A histidine flanked by small alanines is the most distinctive feature of this site. It lies on a helix of the ABM domain-containing protein from Devosia, the target here; the sequence may be one domain of a larger protein.

Target sequence: MILRQWSARIRTADEARYVAYIEETGAAHYAATDGNLGFQILTSAEADGISTITTLSWWTDLAAVKRFAGEDYQRAQYYPEDDAFLVERTEFVQHHLVRASAMGGVR

The histidine is His29. Around it, Ala28, Ala31 and Ala32 form a small, apolar surface. Acidic Glu23 and Glu24 lie on one side, and the 66–69 helix, with Arg67 and Ala69, supplies another part of the site. Tyr79, Pro80 and Glu81 form a loop at the edge.

The binder is a nanobody, a single antibody domain that binds through three variable loops, CDR1, CDR2 and CDR3. Numbering is sequential along each chain.

Starting nanobody: QVQLQESGGGLVQAGGSLRLSCAASGRIDSRYAMGWFRKAPGKEREFVAAIFWRSGRTYYADSVKGRFAFSRDNAKNTVYLQMNSLKPEDTAVYYCVAGPLIVFQSGYTGVRQYWGQGTQVTVSS

Computed backbone of the complex, before any changes:
Amino acid sequence: MILRQWSARIRTADEARYVAYIEETGAAHYAATDGNLGFQILTSAEADGISTITTLSWWTDLAAVKRFAGEDYQRAQYYPEDDAFLVERTEFVQHHLVRASAMGGVR
Amino acid sequence: QVQLQESGGGLVQAGGSLRLSCAASGRIDSRYAMGWFRKAPGKEREFVAAIFWRSGRTYYADSVKGRFAFSRDNAKNTVYLQMNSLKPEDTAVYYCVAGPLIVFQSGYTGVRQYWGQGTQVTVSS
Repeated sequence: MILRQWSARIRTADEARYVAYIEETGAAHYAATDGNLGFQILTSAEADGISTITTLSWWTDLAAVKRFAGEDYQRAQYYPEDDAFLVERTEFVQHHLVRASAMGGVR
Repeated sequence: QVQLQESGGGLVQAGGSLRLSCAASGRIDSRYAMGWFRKAPGKEREFVAAIFWRSGRTYYADSVKGRFAFSRDNAKNTVYLQMNSLKPEDTAVYYCVAGPLIVFQSGYTGVRQYWGQGTQVTVSS
């Protein structure tokens, strides 16, 4: 199982709008790709009205990641309106081999 | 498991109007867009228009902007395309499509997507 991680910086005021945009763009693409196991979109408010936004996506194997991202899979994927939100583009994303995992329900 | 059923095609004179409908059977992911491609003889299939289920955001090809307008009925899982001021160059088979935005932006086939059987629109001069 592979975790693909993308992060970038945005204005804190844009968090809700950009999350909604990612859900209709990148996340819909994740969910429609065979071998995607799920995703999360995360924000963390920093300082001076800036937030880090992160997408986490889980994949069965590298072949599944390549179905989503192509052969140059370590490059980040962008849609036209991303630039309206981003402080700057992140060129490369991280891929992690998942060695252990568990998730419980929220109580 | 989603099936798309188009209706509303036909023969119309130039300057006339048609309203296409596309009904989806089954659940559509709320993050999906739904829209139309068209294929004319001797031409590549081209994007016409798309609308997002959740946001209602719409996209139109430049060739149809101001003439075509979307609406939707979420209760019936149906989208409508009002086509006004029709021209002979609008003549094509119109396919209803549902999927993520990448399908409409680039015609990407590597993702789950749904296509209707097509409905003929013929605009006579």

In the starting model, the binder's CDR1 and CDR2 face the acidic helix: Arg54 forms a salt bridge with target Glu23, and Arg57 forms one with Glu81. CDR3 covers the alanines through Pro100, Val111 and Arg112. Every structure and every effect on binding described here comes from computational prediction, not from a laboratory measurement.

### Mutant 1: P100M

P100M is predicted to diminish binding strongly, so the parent stays as it is. In the parent, Pro100 in CDR3 packs against target Ala28 and Ala32. The mutant has no reliably modelled pose, so the contacts of Met100 are unknown. Methionine is also apolar, but it is longer and more flexible than proline, which may suit this tight alanine surface less well.

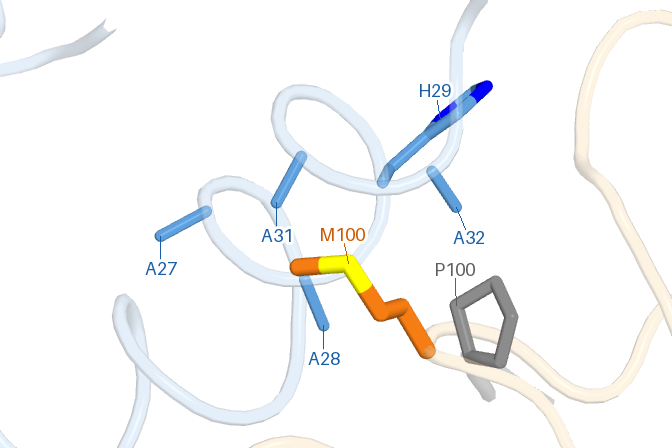
P100M near target Ala28, His29 and Ala32, with the old side chain in gray, the new one in orange and target residues in blue. In every panel, a dashed line is a polar contact in that particular model; the discussion ignores those that don't recur across predictions.

### Mutant 2: S55I

A large predicted loss of binding follows from S55I, and the edit is dropped. Ser55 in CDR2 holds target Glu24 in two ways, with a hydrogen bond from its backbone and another from its side chain. The mutant's placement is too uncertain to read contacts from. Isoleucine cannot form a side-chain hydrogen bond, a likely contributor to the loss beside a charged glutamate.

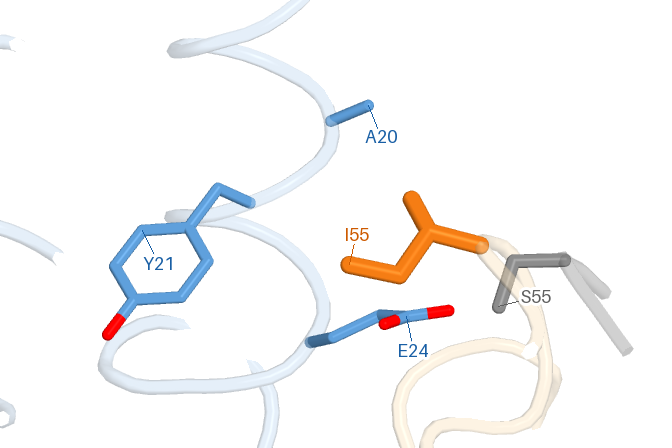
S55I beside target Tyr21 and Glu24.

### Mutant 3: Q105P + G110D

Together, Q105P + G110D are predicted to diminish binding, and the parent is kept. Both positions are in CDR3. Gln105 only grazes target Tyr79 and Pro80, while Gly110 has no lasting contact with the target. The model gives no trustworthy arrangement for the double mutant. Little contact is at stake at either position, so the parent's contacts do not explain the result, and the two edits cannot be judged separately.

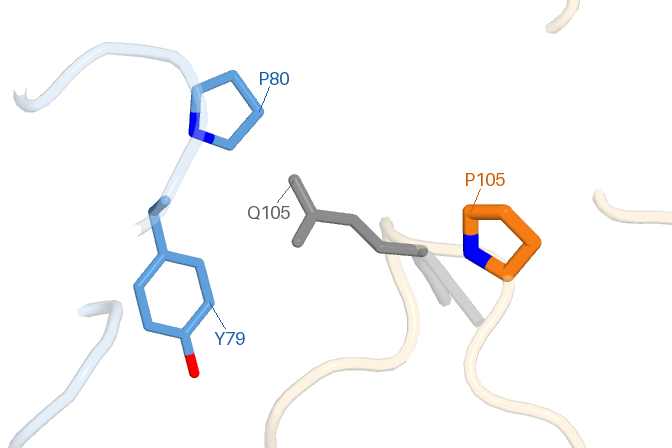
The Q105P edit near target Tyr79 and Pro80.

### Mutant 4: V111D

Binding is predicted to diminish greatly with V111D, which is not carried forward. Val111, in CDR3, packs its small apolar side chain against target Ala32. No dependable pose emerges for the mutant. Aspartate brings a negative charge to a contact that had been apolar on both sides, and the probable cost is burying that charge without a partner.

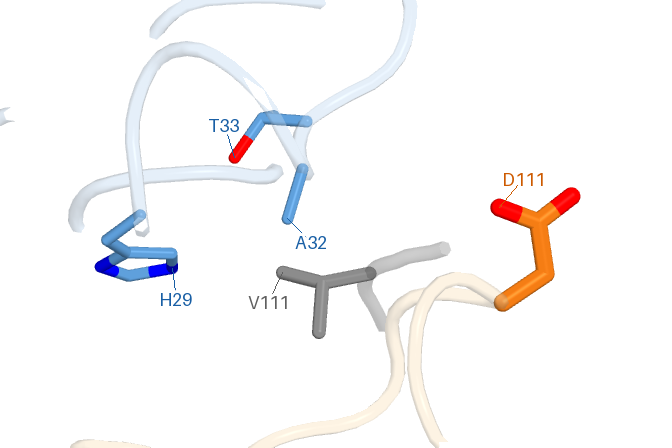
V111D facing target His29, Ala32 and Thr33.

### Mutant 5: V111H

V111H, at the same CDR3 position, is predicted to diminish binding, though the loss is not ranked as severe as that of V111D. The parent again remains. The contact at risk is the same one, valine against target Ala32, and the pose of His111 is again unresolved. Histidine is larger and more polar than valine, so it probably matches the small apolar alanine less well.

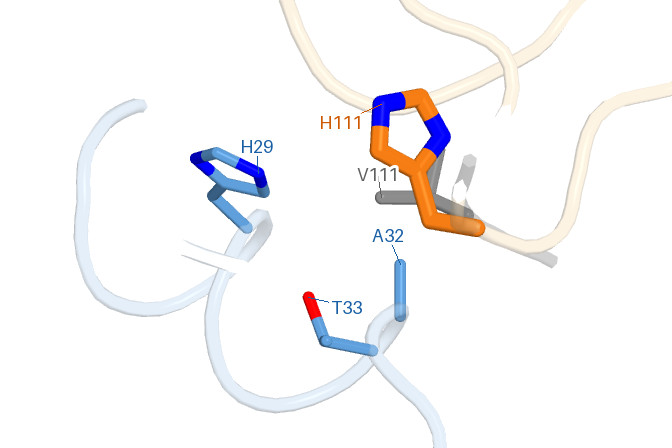
V111H facing target His29, Ala32 and Thr33.

### Mutant 6: Y32F + P100G

The pair Y32F + P100G is predicted to diminish binding, and neither edit is kept. Tyr32 in CDR1 packs on target Ala32; Pro100 in CDR3 packs on Ala28 and Ala32. The mutant's interface is not confidently modelled. Glycine has no side chain with which to cover the alanines, which may account for part of the loss, but the pairing leaves the share of each edit unknown.

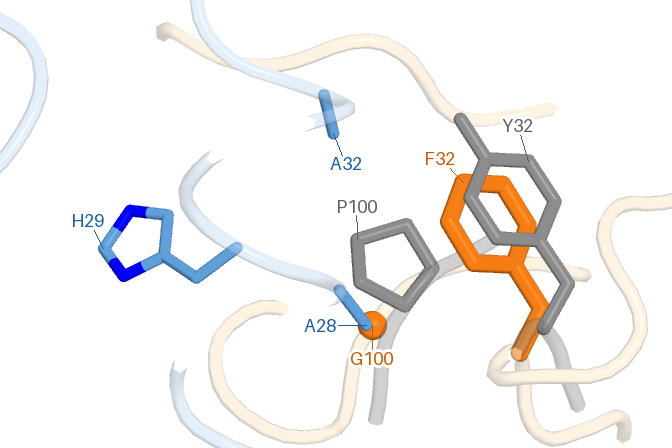
Y32F and P100G around target Ala28, His29 and Ala32.

### Mutant 7: S55D + R112F

S55D + R112F are predicted to diminish binding by a large margin, leaving the parent unchanged. Ser55 hydrogen-bonds to target Glu24 through both backbone and side chain. Arg112, in CDR3, forms a salt bridge with Asp34, a side-chain hydrogen bond to the backbone of Ala31, and a backbone-to-backbone hydrogen bond with Ala32, on which it also packs. The double mutant lacks a credible pose. Both edits are unfavorable on charge: Asp55 would sit near an acidic glutamate, and Phe112 cannot pair with Asp34. Which matters more is not resolved.

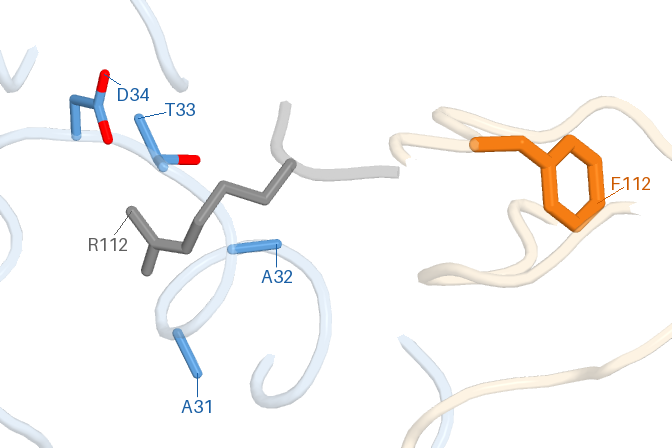
The R112F edit near target Ala31, Ala32 and Asp34.

### Mutant 8: Y108W

Y108W is predicted to boost binding and is carried forward into the parent. In CDR3, Tyr108 uses its side chain to hydrogen-bond to the backbone of target Arg67. Trp108 keeps that bond and also packs on Arg67. Elsewhere, the binder's Arg57 gains packing against target Glu81. The larger aromatic surface of tryptophan, which still has a polar group for the hydrogen bond, is a plausible source of the gain.

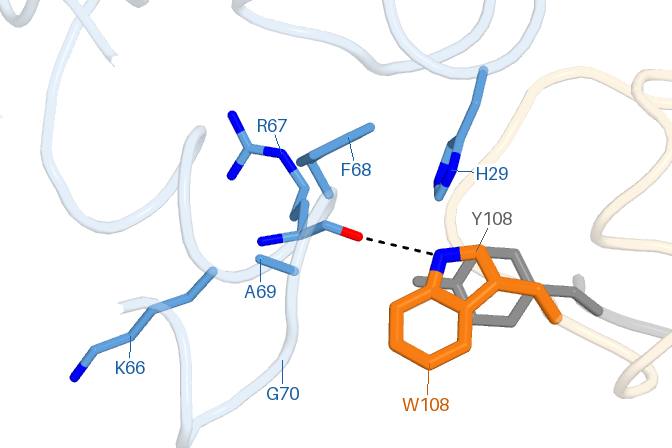
Y108W near target His29, Arg67 and Ala69.

### Mutant 9: G110D + R112P

With G110D + R112P, binding is predicted to diminish strongly, and the parent carrying Trp108 stands. Gly110 lightly touches target Ala32, Thr33 and Arg67. Arg112 still has its salt bridge to Asp34, its hydrogen bonds to Ala31 and Ala32, and its packing on Ala32. The mutant yields no clear bound arrangement. Proline has no positive charge to pair with Asp34, which probably contributes, although the effect of Asp110 is not isolated.

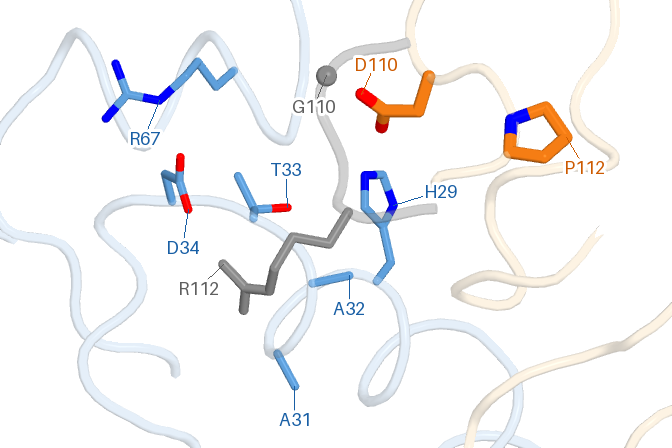
G110D and R112P near target Ala32, Asp34 and Arg67.

### Mutant 10: Q105L + G110N

Q105L + G110N are predicted to boost binding, and both edits join the parent. Leu105 now packs on target Tyr79 and Pro80, where Gln105 made only slight contact, and Asn110 packs on Arg67. The interface also shifts elsewhere. Trp108 gains a hydrogen bond to His29 and packs on it, and the binder's Tyr59 packs on Glu81, while Arg57 loses its packing and salt bridge there. An apolar leucine seems better matched than glutamine to the tyrosine and proline, but the gain belongs to the pair.

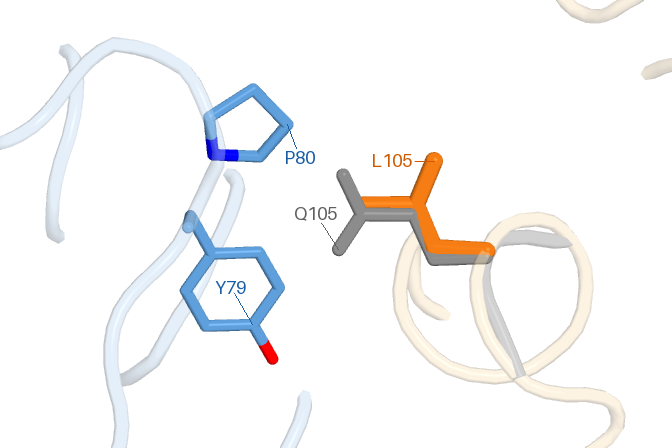
The Q105L edit against target Tyr79 and Pro80.

### Mutant 11: R57N

R57N brings a large predicted drop in binding, and the edit is rejected. In this parent, Arg57 in CDR2 packs on target Tyr21; its earlier salt bridge with Glu81 is absent from the model. The mutant's bound pose cannot be read with confidence. Asparagine is shorter and uncharged, so it likely offers less to the tyrosine and to the acidic residues nearby.

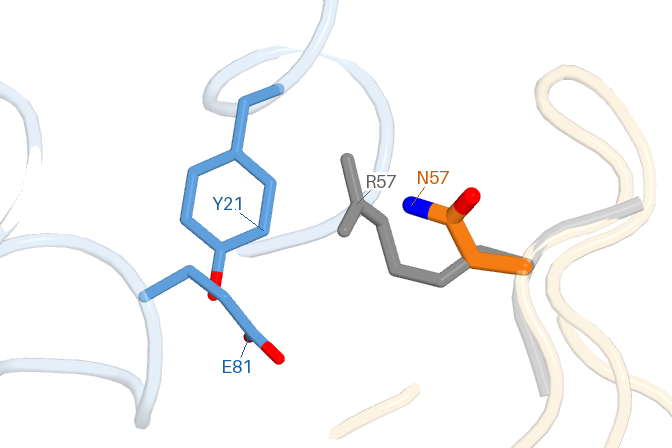
R57N between target Tyr21 and Glu81.

### Mutant 12: W108E

W108E is predicted to diminish binding severely, and the parent keeps its tryptophan. Trp108 packs on target His29 and Ala69, hydrogen-bonds to His29, and reaches the backbone of Arg67 with a side-chain hydrogen bond. Contacts for Glu108 remain undefined because the mutant is not confidently placed. Glutamate has no aromatic ring, and the loss of that broad packing surface is the likeliest reason for the decline.

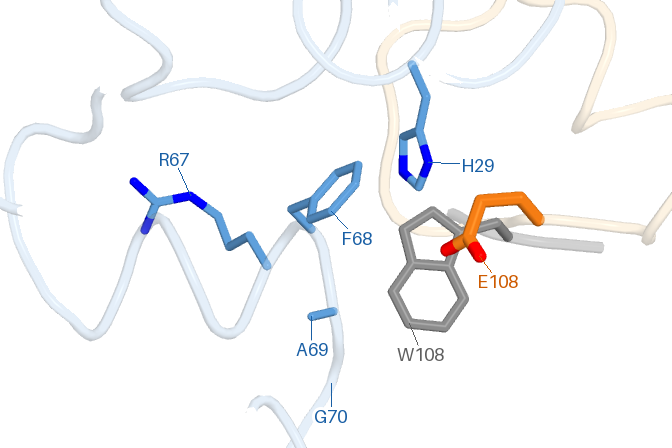
W108E near target His29, Arg67 and Ala69.

### Mutant 13: Y32E + L105R

The combination Y32E + L105R is predicted to diminish binding strongly; neither edit enters the parent. Tyr32 packs on target Ala32, but Glu32 makes only marginal contact with Ala28. Arg105 keeps packing on Tyr79 and gains a salt bridge with Glu81, yet gives up Pro80. The binder's Tyr59 also loses its hydrogen bond and packing at Glu81. The new salt bridge evidently does not offset the other changes, and the fault cannot be assigned to one edit.

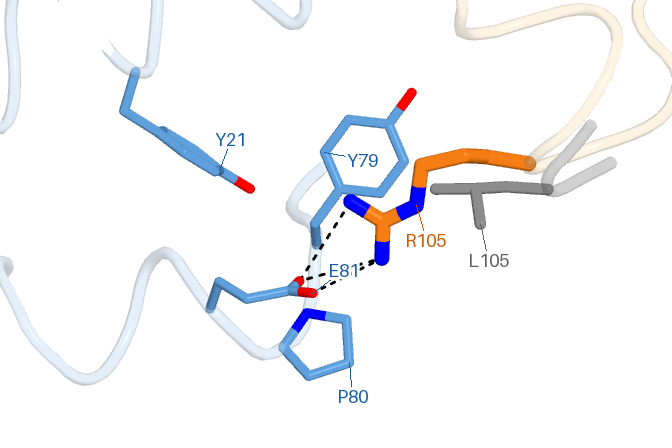
The L105R edit near target Tyr79, Pro80 and Glu81.

### Mutant 14: F52M

Replacing the CDR2 phenylalanine, F52M is predicted to boost binding and becomes part of the parent. Phe52 packs on target Glu24, and Met52 does the same. The listed contacts therefore do not explain the gain. Methionine's greater flexibility may let it settle better against the glutamate, but this is only a possibility.

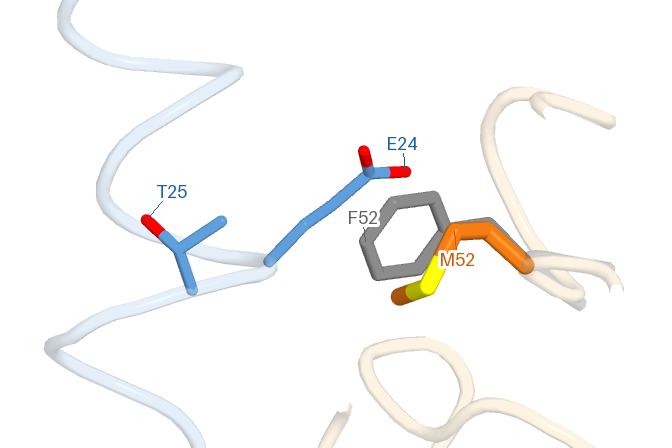
F52M beside target Glu24 and Thr25.

### Mutant 15: Y32L + W53L

Y32L + W53L are predicted to boost binding, and the parent takes up both. Tyr32 in CDR1 has only light contact with target Ala28 and Ala32 in this parent; Leu32 lightly touches Ala28 alone. At position 53 in CDR2, neither tryptophan nor leucine holds a lasting contact with the target. Nothing in these contacts accounts for the improvement, and the two edits are not separated.

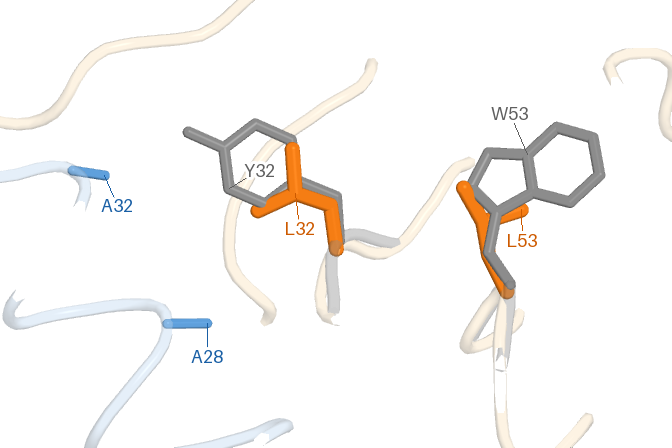
Y32L and W53L near target Ala28 and Ala32.

### Mutant 16: N110D

N110D leaves predicted binding essentially unchanged, so the parent retains Asn110. Both the asparagine and the aspartate, in CDR3, pack on target Arg67. Aspartate's negative charge could in principle suit the arginine, but no salt bridge appears in the model, which is consistent with the lack of a clear benefit.

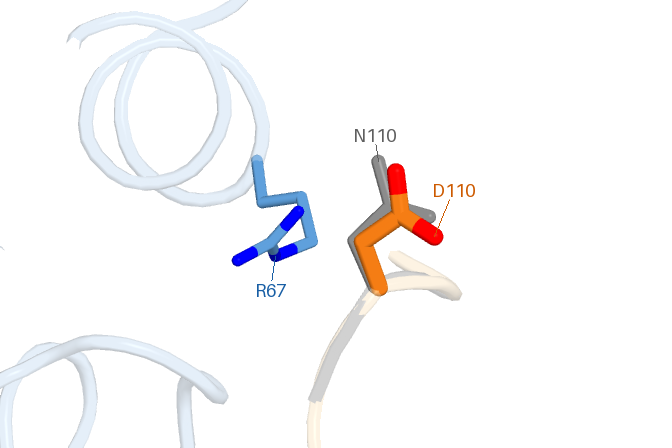
N110D beside target Arg67.

### The final design

The best design is the parent left after the last mutant. It carries Y32L + F52M + W53L + Q105L + W108 in place of Tyr108 + G110N, and its predicted binding is far better than that of the starting nanobody.

Final nanobody: QVQLQESGGGLVQAGGSLRLSCAASGRIDSRLAMGWFRKAPGKEREFVAAIMLRSGRTYYADSVKGRFAFSRDNAKNTVYLQMNSLKPEDTAVYYCVAGPLIVFLSGWTNVRQYWGQGTQVTVSS

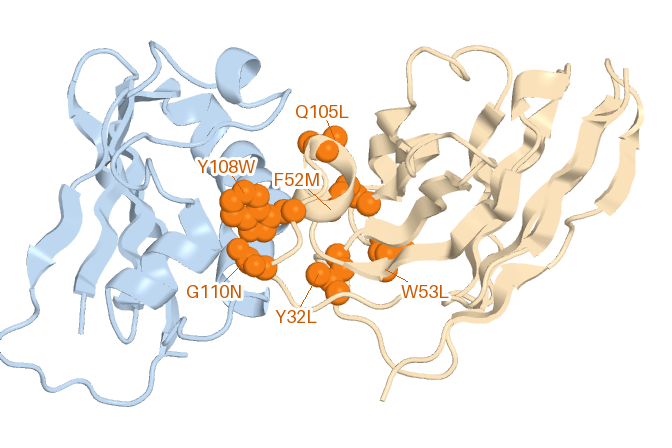
The whole final complex, with the target in pale blue, the binder in pale orange and the side chains that differ from the start as orange spheres.

### What this target wants from a binder

The predictions favor a broad aromatic residue at binder position 108, where tryptophan covers His29, Phe68 and Ala69 and hydrogen-bonds to His29 and the backbone of Arg67. Tyrosine is workable there but predicted weaker; glutamate is best avoided.

Against the alanines, they favor compact Pro100 and small, apolar Val111. Methionine at 100 and aspartate or histidine at 111 are all unfavorable. Glycine at 100 is doubtful, having been tried only alongside Y32F.

The acidic side favors Ser55 for hydrogen bonds to Glu24, and Arg57, which in the final model packs on Tyr21 and forms salt bridges with Glu24 and Glu81. Isoleucine at 55 and asparagine at 57 are poor choices. Arg54, never varied, pairs with Glu23. Arg112 pairs with Asp34, and both edits that remove its charge come with large predicted losses, though each was paired with another edit.

At the edge, apolar Leu105 suits Tyr79 and Pro80, with some doubt because it arrived with G110N. Position 110 accepts asparagine or aspartate about equally in the late design. Met52 is favored over phenylalanine, while the benefit of Leu32 and Leu53 is established only for the pair.